# Side-chain replacements in a minibinder against tegumental protein

The target was tegumental protein: MSRSEVEVLKSDMPTEMKNFIIDQVDDTLREYNADSSRPIKLESLVTQLGRTLKQRYEGVWQVVILTGSYSAFSAYTPERLFHFKFGRFVVLVWQSSTY

The starting minibinder had the sequence: MVLFELRYGNSRLRVAERDGFLAISFSDEDNDDTFVIALFPEGNLSVYIWLEDGYAIIAIVVRGKKFVFKVKIDDEELRKELSELENLEIKLR

Modelled complex:
Amino acid sequence: MSRSEVEVLKSDMPTEMKNFIIDQVDDTLREYNADSSRPIKLESLVTQLGRTLKQRYEGVWQVVILTGSYSAFSAYTPERLFHFKFGRFVVLVWQSSTY
Amino acid sequence: MVLFELRYGNSRLRVAERDGFLAISFSDEDNDDTFVIALFPEGNLSVYIWLEDGYAIIAIVVRGKKFVFKVKIDDEELRKELSELENLEIKLR
Repeated sequence: MSRSEVEVLKSDMPTEMKNFIIDQVDDTLREYNADSSRPIKLESLVTQLGRTLKQRYEGVWQVVILTGSYSAFSAYTPERLFHFKFGRFVVLVWQSSTY
Repeated sequence: MVLFELRYGNSRLRVAERDGFLAISFSDEDNDDTFVIALFPEGNLSVYIWLEDGYAIIAIVVRGKKFVFKVKIDDEELRKELSELENLEIKLR
């Protein structure tokens, strides 16, 4: 897998869990980065990542993927937070509950 | 089910309830998603959307924790439409 496209913005998460998340988005985001001729549609990826995280690590997960020119996050205190760029995409994942 | 949609041309900001989650998305004039948020509710979930300095501010409150996103809205007409709404509050129970 390629880590050259990944830029960590904020991480409060075990390394193996971060690698799993990157692996889950890699193929889809790489495809979009390589082929600009089709509309970007991310709802299925975001939904699948959230469900897969619940299956593997339990709890309740929230997932955000952005392609905008600016994104900022203010105060929160999660124990499971991973915020990174994959090429032009910004991905934010956190566990909101161990539920 | 679409709970709220603000549209100008092909640009749109949409809040929809999907099979067990709340999706908040923005698509630009090229019909590209420029952000997508999937929130898997657990009890009370509140979403507030308003405009500040050309950015849509999306504040999400779930179980007492607040998460805030700033997303630049490049479409001037969509910014105007959003500013006329004052504050948008969406609650799921």

All structures and effects described here came from computation, and none was measured experimentally.

## The central strand and its surroundings

The first design introduced Ala38→Leu in the binder's central interface strand, where alanine rested against target Val46 and shared a backbone hydrogen bond with Val63. Predicted affinity was essentially unchanged, so the starting design remained the parent, the best design so far. Leucine kept these contacts and also reached target Thr47, apparently fitting without adding anything useful.

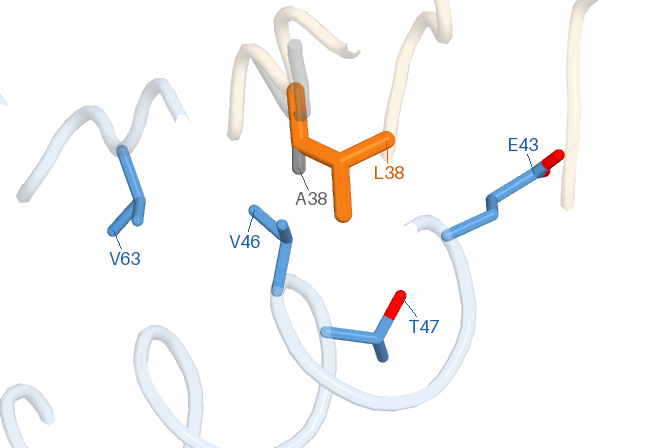
Binder Ala38→Leu is shown with the old side chain in gray, the new one in orange, and target Glu43, Val46, Thr47 and Val63 in blue. The close-ups each come from a single predicted structure, whose polar contacts are dashed; the description keeps to bonds found in a majority of the models.

In the loop preceding that strand, Asp32→Asn altered a binder residue that lay against target Ile40 and hydrogen-bonded to its backbone. The replacement was predicted to stabilize the complex and was carried forward. Asparagine made the same contacts, so the benefit may have come from removing the charge: a neutral amide generally costs less to withdraw from water than a carboxylate.

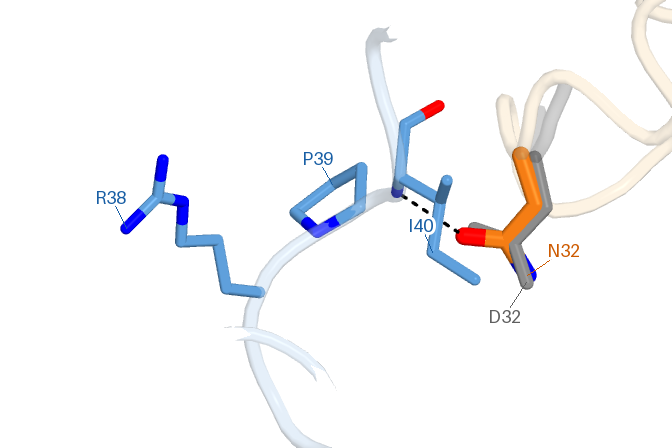
Binder Asp32→Asn is shown beside target Arg38, Pro39 and Ile40.

Ser25→Glu changed a position on a neighbouring binder strand that had no persistent contact with the target. The calculation disfavored it, and serine was retained. The complex could not be modelled reliably, which left the result without a structural explanation.

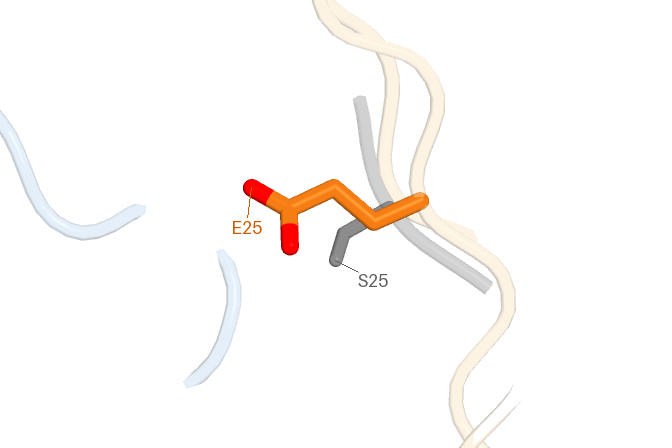
Binder Ser25→Glu is shown with no target residue near enough to draw.

Just beyond the central strand, Phe40→Gln replaced a binder residue whose ring lay against target Gly50 and Trp61 and whose backbone hydrogen-bonded to Gln62. Predicted affinity rose, and this design became the parent. Glutamine kept the bond to target Gln62, settled against Lys54 and Val60, and hydrogen-bonded to the backbone of Gly59 and Trp61, while its own backbone also paired with Trp61. The amide probably satisfied exposed backbone groups that a phenyl ring could not. Elsewhere, binder Arg18 came to rest on target Glu43, Ser44 and Thr47.

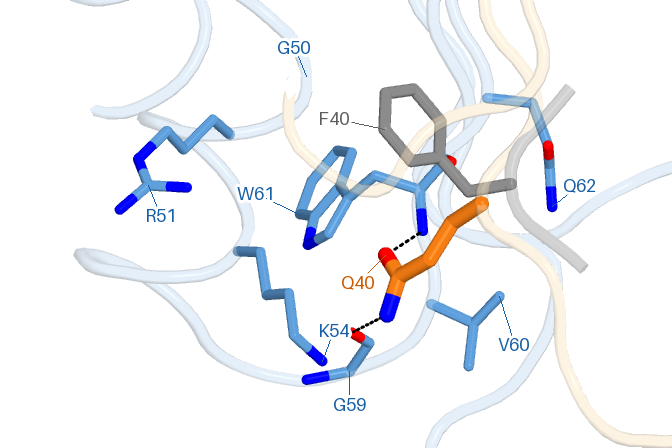
Binder Phe40→Gln is shown among target Gly50, Lys54, Gly59, Val60, Trp61 and Gln62.

## The two pairing strands and adjacent loops

On a second binder strand that paired with the target, Phe67→Tyr added a hydroxyl to a ring touching target Pro78 and Trp94. The computed effect was neutral, and the parent was kept. Tyrosine lay against target Tyr76 instead, suggesting an exchange of comparable contacts.

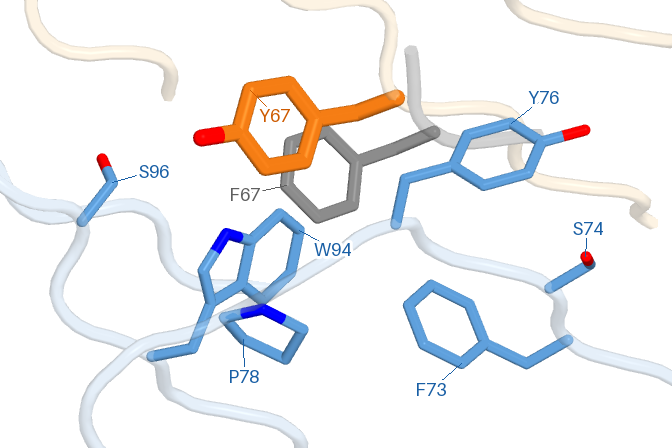
Binder Phe67→Tyr is shown with target residues including Tyr76, Pro78 and Trp94.

The adjacent replacement, Val68→Leu, involved a binder residue that both touched target Phe73 and paired with its backbone. The calculation showed no clear preference, so valine stayed. Leucine preserved the backbone bond but not the packing, and small shifts appeared around binder Asp33. The backbone seemed to matter more here than the side chain.

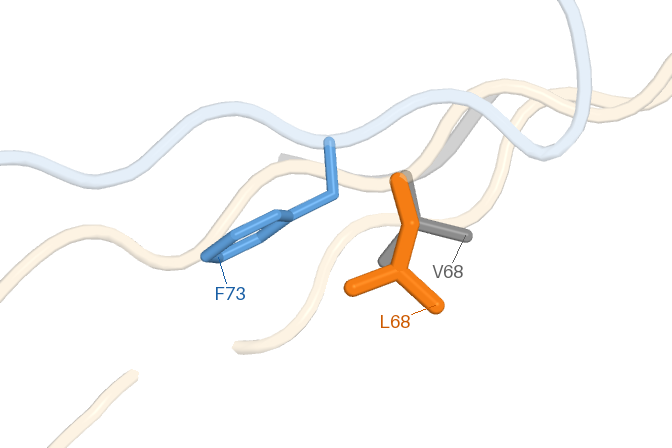
Binder Val68→Leu is shown next to target Phe73.

Val36→Ile enlarged a side chain of the binder's central strand that met target helix residues Leu42, Glu43 and Val46, at a position backbone-paired with Ile65. This was computed to be unfavorable and was not adopted. Isoleucine retained those contacts and also pressed on target Ile65, but binder Arg18 lost its packing against target Ser44 and Thr47, as did binder Asp33 against target Leu42. The extra bulk may have held the helix away from neighbouring binder residues.

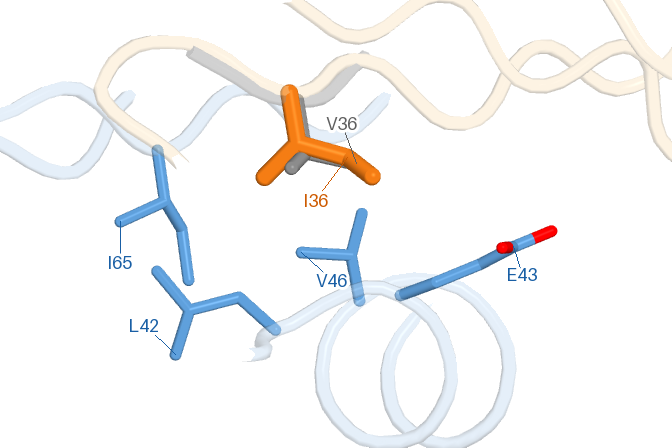
Binder Val36→Ile is shown against target Leu42, Glu43, Val46 and Ile65.

With Arg63→His, a binder loop residue that leaned on target Tyr99 was shortened. Predicted affinity stayed about level, leaving the parent in place. Histidine only grazed target Val60 and Ser97, which suggested that the arginine contact had contributed little.

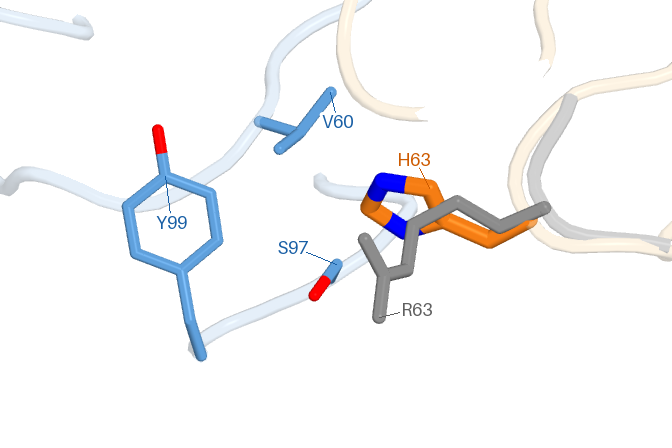
Binder Arg63→His is shown near target Val60, Ser97 and Tyr99.

The next design carried Asp33→Ser. The binder's aspartate had nestled against target Ile40, Lys41 and Leu42, pairing its backbone with Ile40 and hydrogen-bonding to the backbone of Leu42. The replacement was predicted to destabilize the complex and was dropped. The binder adopted a shifted pose in which serine merely brushed target Thr67 and Gly68. A carboxylate suits the free backbone amides at the start of a helix, and the shorter, neutral serine probably could not provide that anchor.

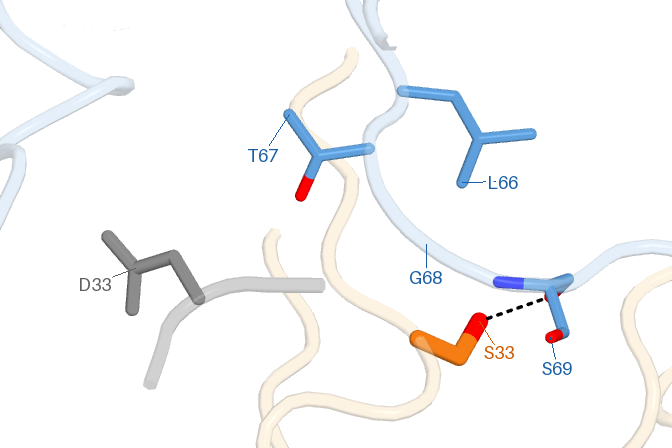
Binder Asp33→Ser is shown near target Leu66, Thr67, Gly68 and Ser69, with the old binder superimposed on the new pose.

Ala38→Ile placed a branched side chain where the binder's alanine now touched target Val46 and Thr47 and paired with Val63. Predicted affinity fell, and alanine was kept. Isoleucine had the same partners, but packing was lost between binder Arg18 and target Thr47 and between binder Ala23 and target Glu43. Because leucine had been tolerated, albeit in an earlier parent, shape was a likelier cause than volume.

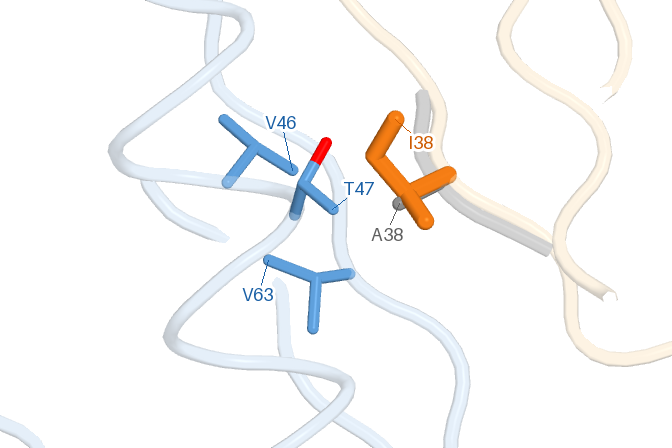
Binder Ala38→Ile is shown with target Val46, Thr47 and Val63.

On the binder's second pairing strand, Lys70→Arg conserved the charge of a residue whose backbone bonded to that of target Ser71. It was neither favored nor disfavored by the calculation and was not retained. The bond moved to target Ala72, and neither side chain showed a lasting interaction with the target.

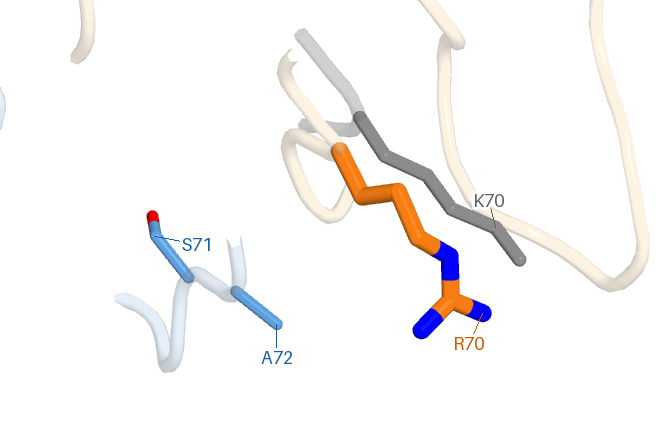
Binder Lys70→Arg is shown alongside target Ser71 and Ala72.

Ala38→Val again altered the binder alanine that faced target Val46 and Thr47 and paired with Val63. The computed stability of the complex hardly moved, so the parent stood. Valine preserved the local contacts, while binder Arg18 lost its packing on the target helix and binder Glu42 gained a hydrogen bond to target Ser97. These changes may have offset each other.

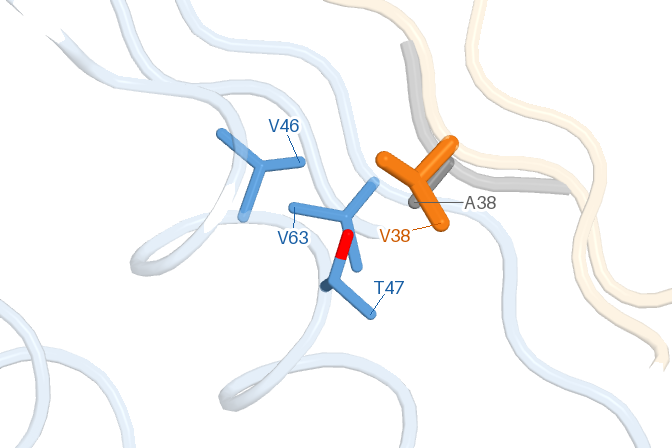
Binder Ala38→Val is shown facing target Val46, Thr47 and Val63.

Val36→Ala trimmed the binder residue that touched target Leu42, Glu43 and Val46 and paired with Ile65. The calculation favored this design, which became the new parent. Alanine gave up only the contact with Glu43. Around it, binder Asp19 and Ser25 settled against target Thr47 and Glu43, respectively, and binder Asp33 gained a hydrogen bond to the backbone of target Glu43. A smaller side chain plausibly let the helix sit closer, consistent with the result for isoleucine at this position.

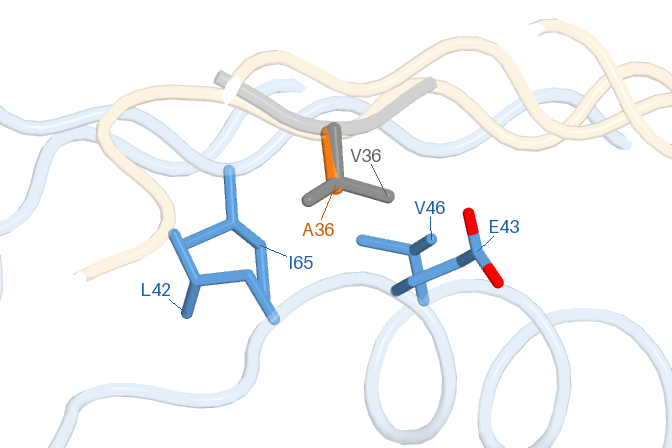
Binder Val36→Ala is shown with target Leu42, Glu43, Val46 and Ile65.

Val68→Leu was then repeated in this parent, where the binder's valine met target Phe73 only through a backbone hydrogen bond. Once more predicted affinity showed no real change, and valine remained. This time leucine added packing against Phe73, further suggesting that this side-chain contact carried little weight.

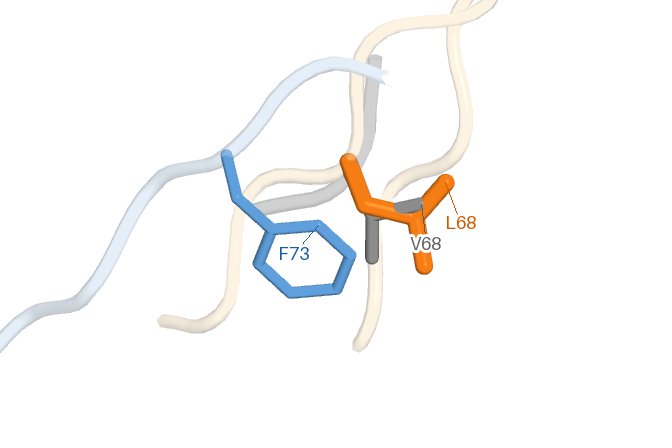
Binder Val68→Leu is shown beside target Phe73.

## The helix face and the periphery

Ala36→Leu lengthened the binder side chain lying against target Leu42 and Val46, beside the backbone pairing with Ile65. The complex was predicted to be less stable, and the replacement was discarded. Leucine reached target Glu43, and binder Asp33 gained a salt bridge to target Lys41, but binder Asp19 lost its hold on target Thr47 and binder Ser25 its packing on Glu43. As with isoleucine, bulk here appeared to disturb the seating of the helix.

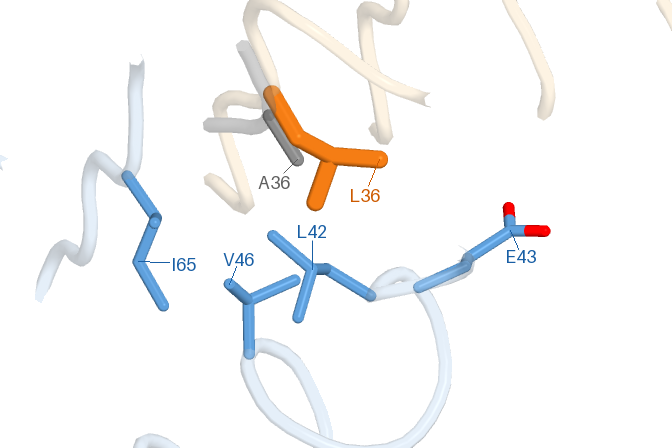
Binder Ala36→Leu is shown among target Leu42, Glu43, Val46 and Ile65.

Asp19→Asn neutralized a binder loop residue that formed a salt bridge with target Arg51 and both touched and hydrogen-bonded to Thr47. The design was computed to be on a par with the parent, which was kept. Asparagine maintained the interactions with Thr47 and rested against Arg51 without the charge pairing, so the salt bridge was probably dispensable.

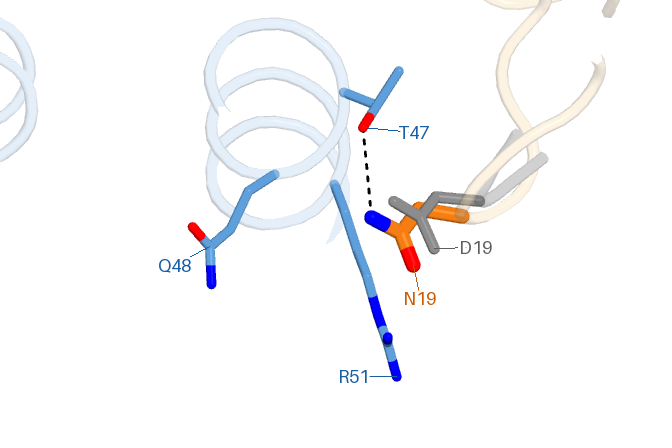
Binder Asp19→Asn is shown near target Thr47, Gln48 and Arg51.

Val71→Ile extended a binder residue in only glancing contact with target Ser69. It made no appreciable difference to predicted affinity and was not carried forward. Isoleucine remained just as marginal, and binder Phe67 lost contact with target Ala72 at no evident cost.

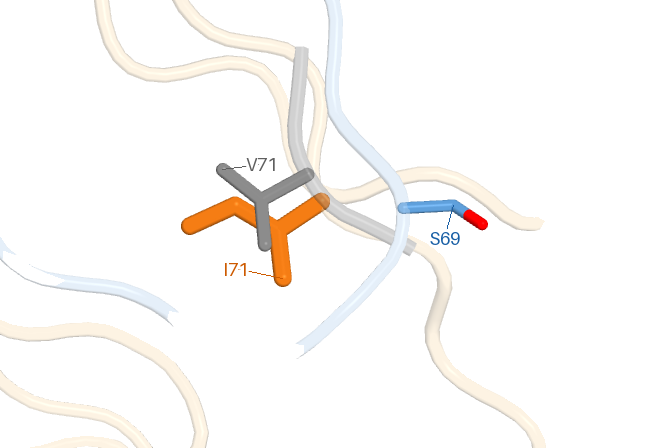
Binder Val71→Ile is shown next to target Ser69.

Ala38→Thr brought a hydroxyl to the binder position that touched target Val46 and Thr47 and paired with Val63. The replacement was computed to be unfavorable, so alanine stayed. Threonine added packing on target Val63, but binder Arg18 and Asp19 lost their contacts with target Thr47. Since the similarly shaped valine had been tolerated in the previous parent, a polar group in these largely nonpolar surroundings may have been the liability.

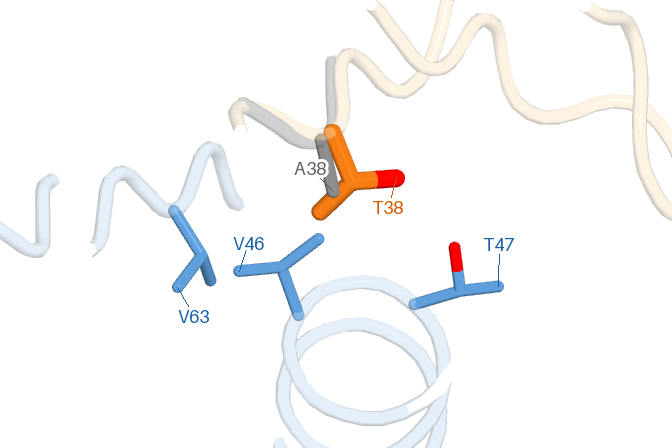
Binder Ala38→Thr is shown against target Val46, Thr47 and Val63.

Asn87→Leu made a binder loop residue hydrophobic at a site with no sustained target contact. Predicted affinity rose, and the replacement was kept. Leucine likewise made no lasting contact, and binder Phe67 lost its packing on target Ala72. The contacts did not explain the gain.

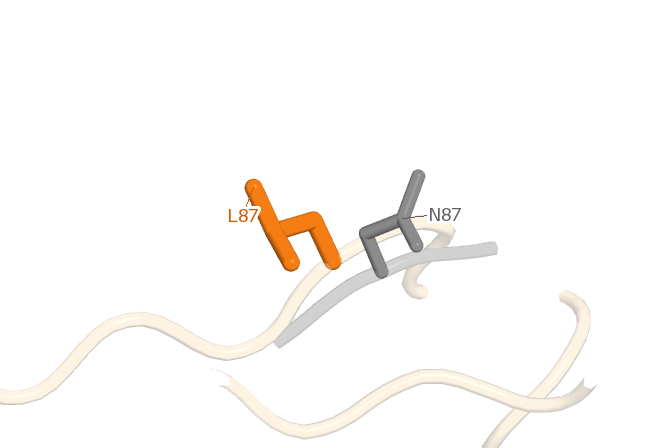
Binder Asn87→Leu is shown without target residues, none being close enough to draw.

## The interface as a whole

The best design combined Asp32→Asn, Val36→Ala, Phe40→Gln and Asn87→Leu. The calculation favored it over the starting design by a wide margin and modelled its interface with confidence.

Its sequence was: MVLFELRYGNSRLRVAERDGFLAISFSDEDNNDTFAIALQPEGNLSVYIWLEDGYAIIAIVVRGKKFVFKVKIDDEELRKELSELELLEIKLR

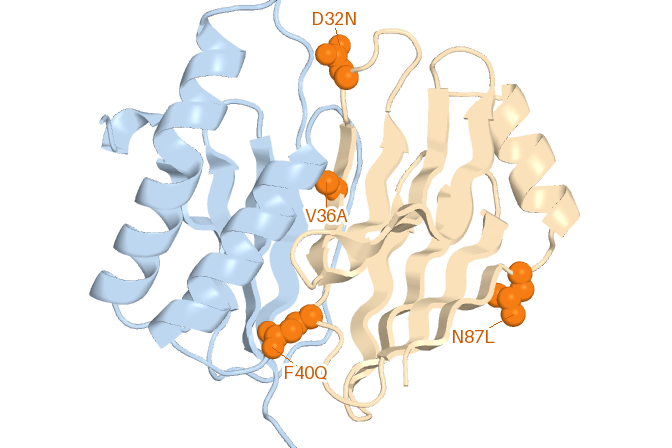
The whole final complex is shown with the target in pale blue, the binder in pale orange, and side chains that differ from the start as orange spheres.

The predictions favored a binder whose central strand paired, through the backbone of positions 34, 36 and 38, with target Thr67, Ile65 and Val63. Facing the target helix, alanine was preferred at binder position 36 and unsurpassed at 38, where leucine and valine were tolerated. Polar side chains that bonded to the target backbone were favored at both ends of the strand: Asn32 and Asp33 near the start of the helix, and Gln40 beside target Gly59 and Trp61.

Around this core, binder Phe35 and Ile37 covered target Leu66 and Val64, binder Phe67 and Phe69 lay on target Leu92 and Trp94, and binder Arg14 and Arg18 formed salt bridges with target Glu43, although of these only position 67 was varied. The replacements tried at binder positions 19, 63, 67, 68, 70 and 71 mattered little. The predictions argued against bulky residues at 36, isoleucine or threonine at 38, serine at 33 and glutamate at 25. Overall, they favored small nonpolar side chains against the helix, flanked by polar groups able to satisfy the target's exposed backbone.